# Reshaping a minibinder for a LytR/AlgR family response regulator

The target is a LytR/AlgR family response regulator transcription factor from Chitinophagaceae, possibly a single domain of it.

Target sequence: MESLAKSHYDTYGEHAVQEGSKTSFLVYKNHTYRTIPTESVAYFTLKFGGIVLVAMDGKEYTLNYSLEHIQHLVSSRQFFRLNRQYLVNFSAVAEAEHYFARKLLVKLIIPTTEKLLVSKEKASSFLHWLENR

Starting minibinder: HRRREEEREQEEDVRWVERNVDRLSDRELIKILRYMRDQGYPERYRRRVRRRVRRRRRMSRELRRVIEELEEEDRRRQ

The two are predicted to dock like this:
């Protein structure tokens, strides 16, 4: 049983549940619980040492996950890790244009406080990810 | 071979900046200028970019100060 239990919960059952299995987040704000479906998330970002979910309507919710953890829980077809600070929904990407040093500047359909840059090393895989639909 | 590829890429980066200076904010230009210094772009390329930036109609006191600091750094290396 140990091999099955170990295999089933290898890294806490992550493999069986992890690949795109999470389709909503339970959030708490203003004394209210609500669920945010992943299709309503524009992006996740790191702010002030915490992770923030930014919804398509611009509302922000704090989460108790790391970006790396979220990245593995949600669909990699739907979300792309732009850099250490941003994990973005395909549906939120408005355009990508060339930027200095062969980076890409990514603009979302909602405003962001910082420019979203993709390194030259990740640019090709980001464009491929955009195309592969 | 590798050095030639790197130099080509650096020149392409410089040309991109020269073409886009008027679209870039002063903050973006400051970040680009510092990046080029920190990544060891040749002085001739860094000087080209600073010269192009000085030809803009307006720049903040902060951008002007950064340009002056970088020019001074390069003089000390001469």
């Amino acid at each position: 049983m140990e091999s099955l239990a170990k295999s089933h919960y290898d890294t806490y059952g992550e493999h069986a549940v992890q690949e795109g299995s999470k389709t909503s987040f339970l959030v708490y704000k203003n004394h209210t619980y609500r669920t945010i479906p992943t299709e309503s998330v524009a992006y996740f970002t790191l702010k002030f040492g915490g992770i923030v979910l930014v919804a398509m309507d611009g509302k922000e919710y704090t989460l108790n996950y790391s970006l790396e953890h979220i990245q593995h829980l949600v669909s990699s077809r739907q979300f792309f890790r732009l850099n250490r600070q941003y994990l973005v929904n395909f549906s939120a990407v408005a355009e990508a244009e060339h930027y200095f040093a062969r980076k890409l500047l990514v603009k979302l359909i909602i405003p962001t406080t910082e420019k979203l840059l993709v390194s030259k090393e990740k640019a090709s895989s980001f464009l491929h990810w955009l195309e592969n639909r | 071979h590798r050095r030639r590829e790197e130099e080509r890429e650096q020149e392409e980066d410089v040309r991109w900046v020269e073409r886009n200076v008027d679209r870039l904010s002063d903050r973006e230009l400051i970040k680009i200028l510092r990046y080029m210094r920190d990544q060891g772009y040749p002085e001739r390329y860094r000087r080209r970019v600073r010269r192009r930036v000085r030809r803009r109609r307006r720049m903040s006191r902060e951008l002007r100060r950064v340009i002056e600091e970088l020019e001074e750094e390069d003089r000390r290396r001469q």

All structures and binding outcomes here are computed estimates, and none has been tested experimentally.

## 1. W16→F and Y35→E

The variant with W16→F and Y35→E seemed, by prediction, to bind less strongly than the starting design. In the binder's first helix, F16 packed against target Y99 and F100, as tryptophan had. In the second, E35 kept tyrosine's contact with F100 and traded target A101 for a salt bridge to target K103. Elsewhere, binder E9 lost its salt bridge to target K120, and binder D13 stopped packing against A101. Those losses may have outweighed the new charge pair.

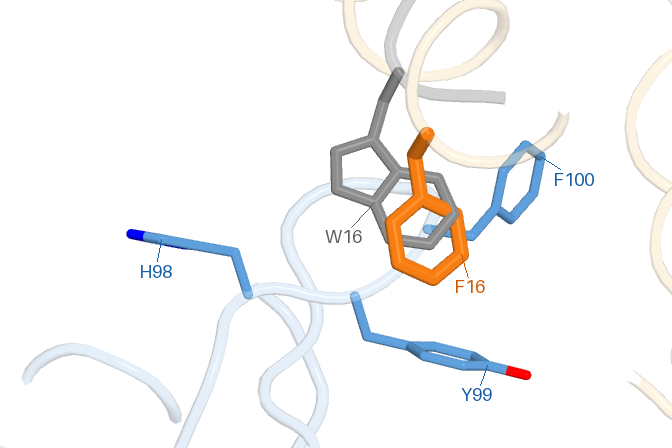
W16→F beside target H98, Y99 and F100, with the old side chain gray, the new one orange and target residues blue. Only one of the repeated predictions is pictured each time, with dashes for its possible hydrogen bonds; a bond that most other predictions lack is treated as absent in the text.

## 2. D13→V, W16→V and V17→W

With D13→V, W16→V and V17→W, the predicted binding was far weaker than the starting design's, and the model found no reliable placement. All three original first-helix residues had touched target F100, and D13 had also paired with target R102. Removing that charge while swapping the large and small side chains at 16 and 17 probably spoiled the fit around the ring.

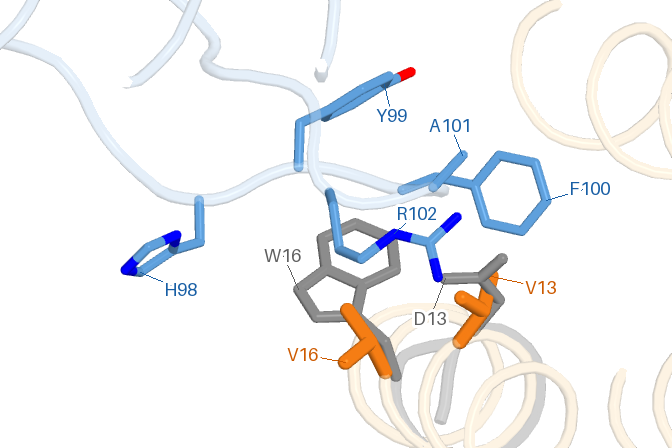
D13→V and W16→V overlaid on the earlier pose, near target H98 through R102.

## 3. E28→K and Y35→F

E28→K with Y35→F was computed to be very unfavorable relative to the starting design, leaving no trustworthy pose. Binder E28 had hydrogen-bonded to target Y99 and formed a salt bridge with target K115, so lysine plausibly turned attraction into repulsion. Y35→F only removed a hydroxyl from a ring lying against target F100 and A101, though its effect was not tested separately.

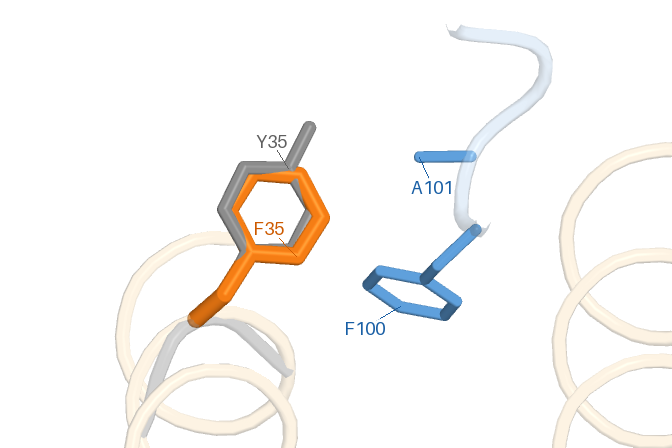
Y35→F superimposed on the earlier pose, beside target F100 and A101.

## 4. E9→Y, R23→A, E28→F and M36→A

With E9→Y, R23→A, E28→F and M36→A, the binder was expected to rank below the starting design, and it docked differently. Binder E9 had formed salt bridges with target R102 and K120, R23 with E97, and E28 with K115, while M36 had packed against F100.

In the new pose, F28 rested on target T62, while Y9 only grazed target E114, A23 brushed K29 and N30, and A36 skimmed F48. Removing so many charge pairs may have left too little to hold the original orientation.

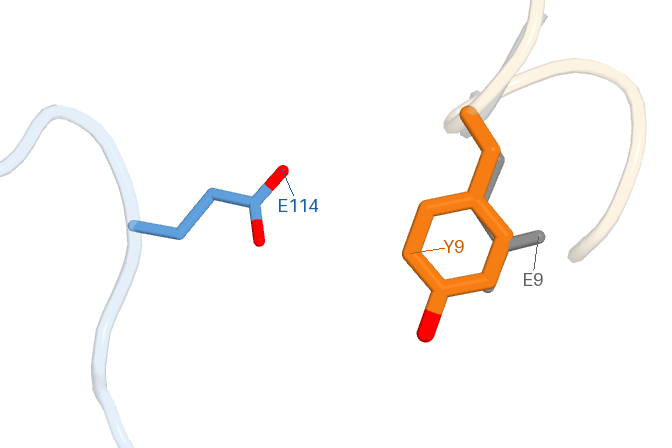
E9→Y near target E114, with the old binder laid onto the new pose.

## 5. E9→W, Q10→V and D13→Q

The variant carrying E9→W, Q10→V and D13→Q appeared in the model to bind less strongly than the starting design. Binder W9 still packed against target R102, and Q13 touched target F100 and hydrogen-bonded to the backbone of A101. Position 10 had no stable contact either way. Neither binder 9 nor 13 could now form a salt bridge, and losing both acids beside R102 is a plausible cause.

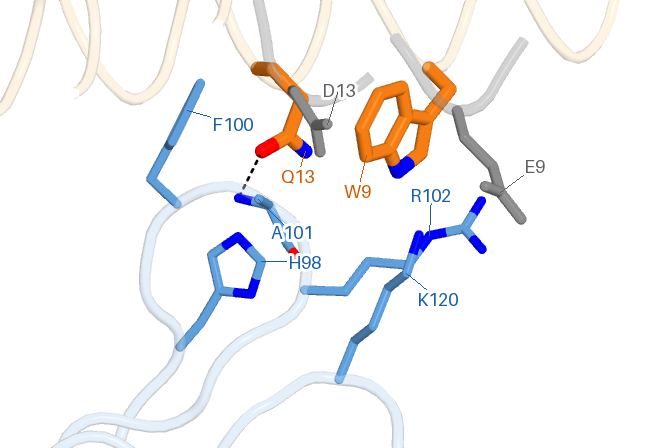
D13→Q and E9→W with target H98, F100, A101, R102 and K120.

## 6. D13→F, W16→Q, E28→W and I32→F

For D13→F, W16→Q, E28→W and I32→F, computed binding fell far below the starting design's, with no dependable pose. The binder gave up the acids facing target R102 and K115, along with the ring against target Y99 and F100. Binder I32 had also packed against F100, where phenylalanine may have been too bulky. Any of these changes could have contributed.

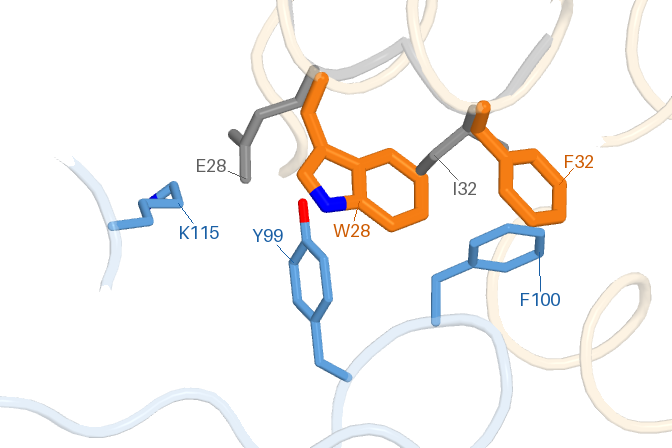
E28→W and I32→F overlaid on the earlier pose, near target Y99, F100 and K115.

## 7. W16→F and K31→E

W16→F with K31→E was predicted to be favorable, and this variant replaced the starting design as the best design so far. Binder F16 kept the packing against target Y99 and F100, while binder D13 lost its contact with A101. Position 31, in the second helix, had no consistent target contact before or after.

The contacts therefore don't explain the gain. Since W16→F also appeared in the first variant, the partner substitution evidently mattered, and an acid at 31 may have suited this lysine- and arginine-rich part of the target.

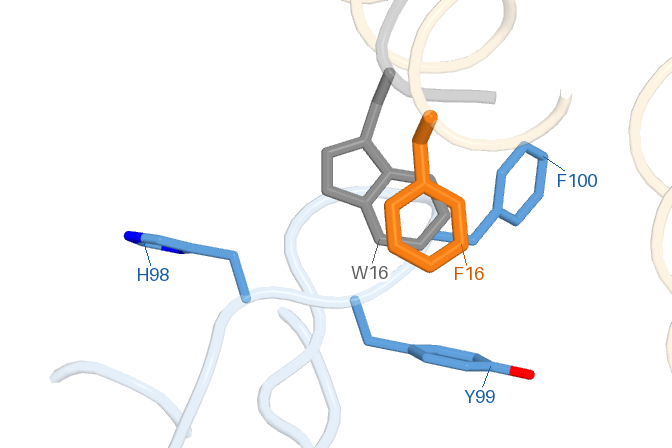
W16→F beside target H98, Y99 and F100.

## 8. E12→Q, E28→S, Y35→E and R61→A

With E12→Q, E28→S, Y35→E and R61→A, the binder was expected to rank above the best design so far, and all four were carried forward. Binder Q12 packed against target R102 in place of a salt bridge. S28 gave up target Y99 and hydrogen-bonded to target K115, which gained a salt bridge with binder E31. E35 stayed against target F100 and paired with K103. Position 61, in the fourth helix, had no lasting target contact.

Hydrogen bonds involving the backbone were lost between binder E9 and target R102, and between binder D13 and target A101. Still, the binder now had an acid for each of two target lysines, which may have more than compensated. Y35→E had been part of a weaker variant earlier, so its value may depend on its neighbors.

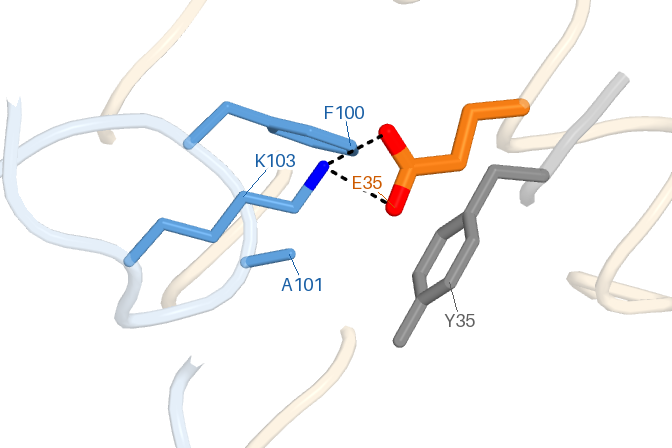
Y35→E with target F100, A101 and K103.

## 9. D13→F, E35→W and Y41→L

The D13→F, E35→W and Y41→L variant seemed, by prediction, to bind far less strongly than the best design so far, and its placement was uncertain. Aromatic rings replaced the binder acids paired with target R102 and K103, and the loop residue Y41 lost the ring it had held against target F100. Extra hydrophobic bulk apparently could not stand in for those interactions.

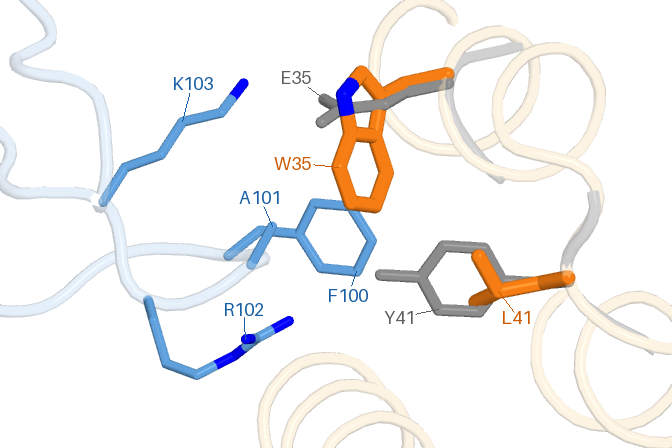
E35→W and Y41→L superimposed on the earlier pose, near target F100 through K103.

## 10. D13→F, V17→A and R27→E

For D13→F, V17→A and R27→E, modeled binding was much weaker than for the best design so far, and no convincing pose emerged. Binder R27 had only brushed target T113 and E114. The likelier causes were the loss of D13's salt bridge to target R102 and the trimming of V17, which had packed against target F100.

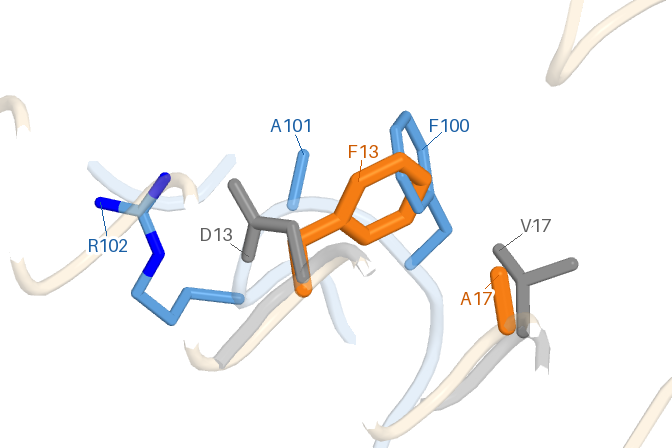
D13→F and V17→A overlaid on the earlier pose, beside target F100, A101 and R102.

## 11. E31→G, I32→V, M36→F and Y41→M

E31→G, I32→V, M36→F and Y41→M were together computed to be highly unfavorable against the best design so far, with no reliable docking. Binder I32, M36 and Y41 had all packed against target F100, so one side of its pocket was reshaped at once. Glycine also removed the salt bridge to target K115 and may have loosened the second helix.

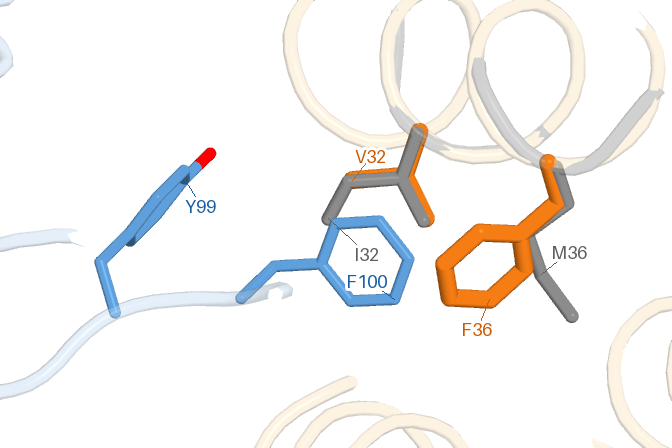
I32→V and M36→F laid onto the earlier pose, near target Y99 and F100.

## 12. D13→E, F16→Y, R23→K and R27→F

With D13→E, F16→Y, R23→K and R27→F, the binder was expected to rank far below the best design so far, and the model could not place it with confidence. Three of these were conservative substitutions: binder 13 stayed acidic, 16 aromatic and 23 basic. Their interactions with target R102, Y99 and F100, and E97, respectively, may depend on exact length and shape. R27→F, at the margin near target T113 and E114, could also have contributed.

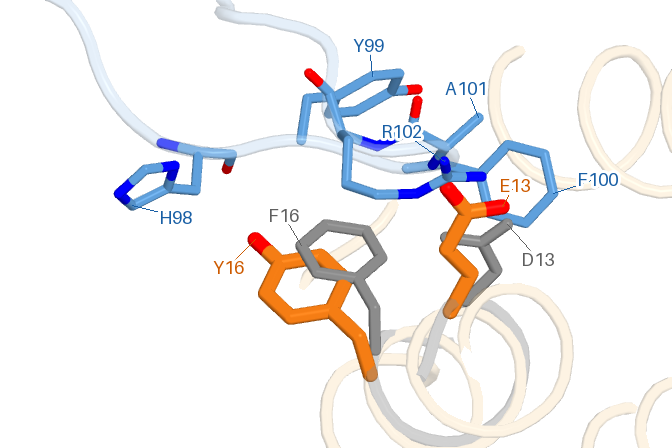
D13→E and F16→Y superimposed on the earlier pose, near target H98 through R102.

## 13. F16→Y, V17→H, L24→N and M36→F

The variant with F16→Y, V17→H, L24→N and M36→F appeared in the model to bind much less strongly than the best design so far, without a settled pose. Binder F16, V17 and M36 had all packed against target F100, while L24, in a loop, had just grazed target Y99. Adding polarity at 16 and 17 and a rigid ring at 36 probably disturbed a snug, greasy pocket.

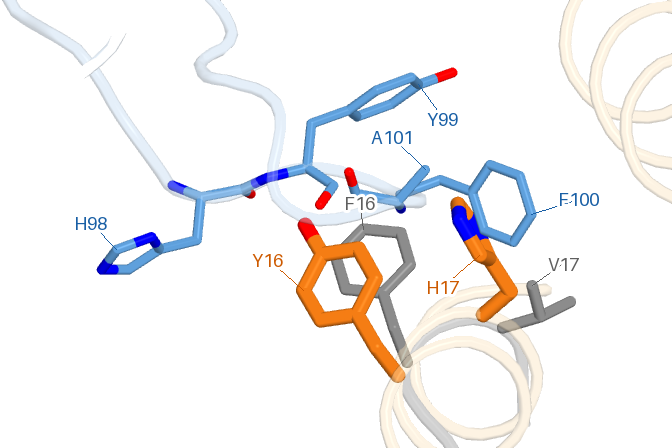
F16→Y and V17→H overlaid on the earlier pose, beside target H98 through A101.

## 14. F16→G, R23→S, E31→Q and E35→S

For F16→G, R23→S, E31→Q and E35→S, predicted binding dropped far below that of the best design so far, and no credible pose remained. Glycine removed the binder's ring against target Y99 and F100. The other three substitutions neutralized the partners of target E97, K115 and K103. Polar side chains can still hydrogen-bond, but that was presumably too little with the aromatic packing gone as well.

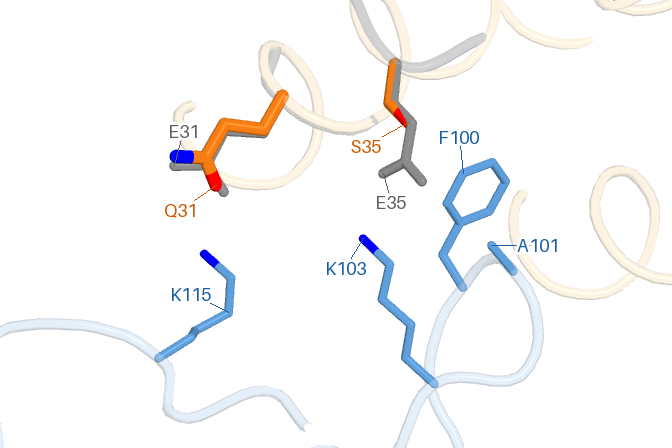
E35→S and E31→Q laid onto the earlier pose, near target F100, A101, K103 and K115.

## 15. E9→L, F16→W and R56→S

E9→L, F16→W and R56→S were together predicted to be favorable, and this variant became the best design so far. Restored tryptophan at binder 16 reached target H98 as well as Y99 and F100. L9 kept the packing against target R102 without the salt bridge, and loop position 56 made no regular target contact before or after.

The broader ring may have helped, though no substitution was isolated. Unlike in the fifth variant, binder D13 remained to pair with R102, which could explain why the acid at 9 was dispensable.

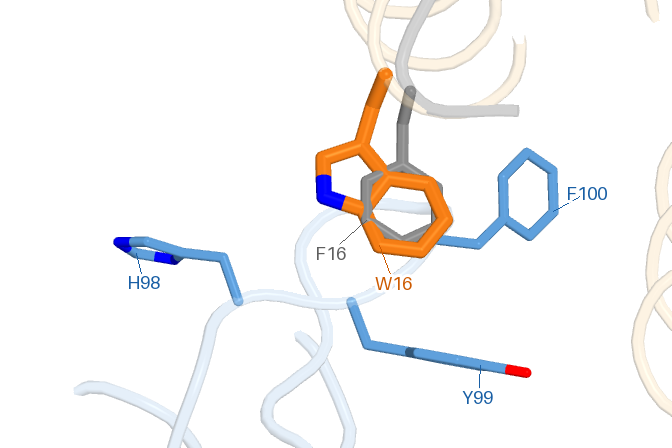
F16→W beside target H98, Y99 and F100.

## 16. D13→S, S28→G and E35→P

With D13→S, S28→G and E35→P, the binder was expected to rank far below the best design so far, and its pose was unresolved. The substitutions removed the side chains that formed salt bridges with target R102 and K103 and a hydrogen bond with target K115. Glycine and proline may also have destabilized the binder's second helix.

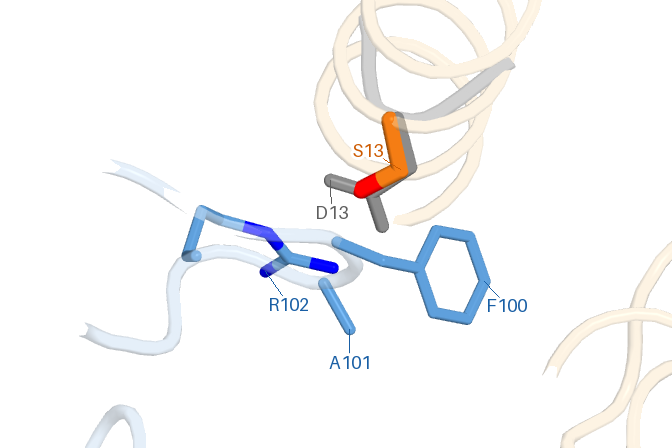
D13→S superimposed on the earlier pose, near target F100, A101 and R102.

## What the predictions favor

The best design overall was variant 15, with a confidently modeled interface and predicted binding far better than the start. It carried E9→L, E12→Q, E28→S, K31→E, Y35→E, R56→S and R61→A, with tryptophan back at 16.

Final sequence: HRRREEERLQEQDVRWVERNVDRLSDRSLIEILREMRDQGYPERYRRRVRRRVRRSRRMSAELRRVIEELEEEDRRRQ

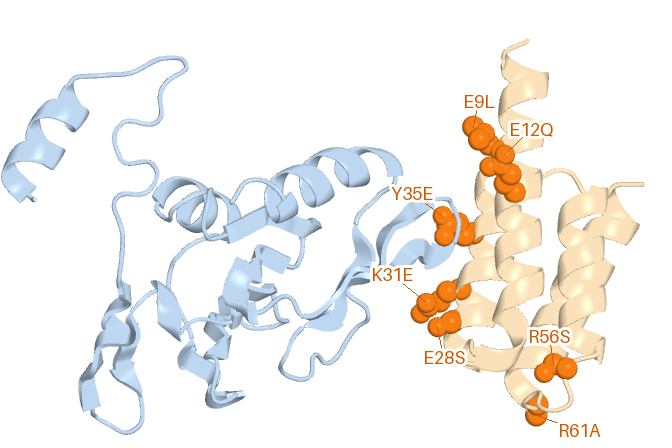
The final complex, with the target pale blue, the binder pale orange and side chains that differ from the start as orange spheres.

The predictions favor a close-fitting pocket around target F100, built from binder W16, V17, I32, M36 and Y41 and edged by D13 and E35. Position 16 suited tryptophan or phenylalanine, with tryptophan in the final design also covering target H98 and Y99.

Around that pocket, they favor matched charges: binder D13 for target R102, E35 for K103, E31 for K115 and R23 for E97. With those in place, a small serine at binder 28 could hydrogen-bond to K115, and a leucine at binder 9 could pack against R102.

Every variant that replaced D13 was predicted to bind less well, even with glutamate. So were those that resized the pocket residues at 17, 32, 36 or 41, placed lysine or a large ring at 28, or put glycine or proline into the contacting helices. Because substitutions always came in groups, these are patterns to be wary of, with no single residue proven responsible.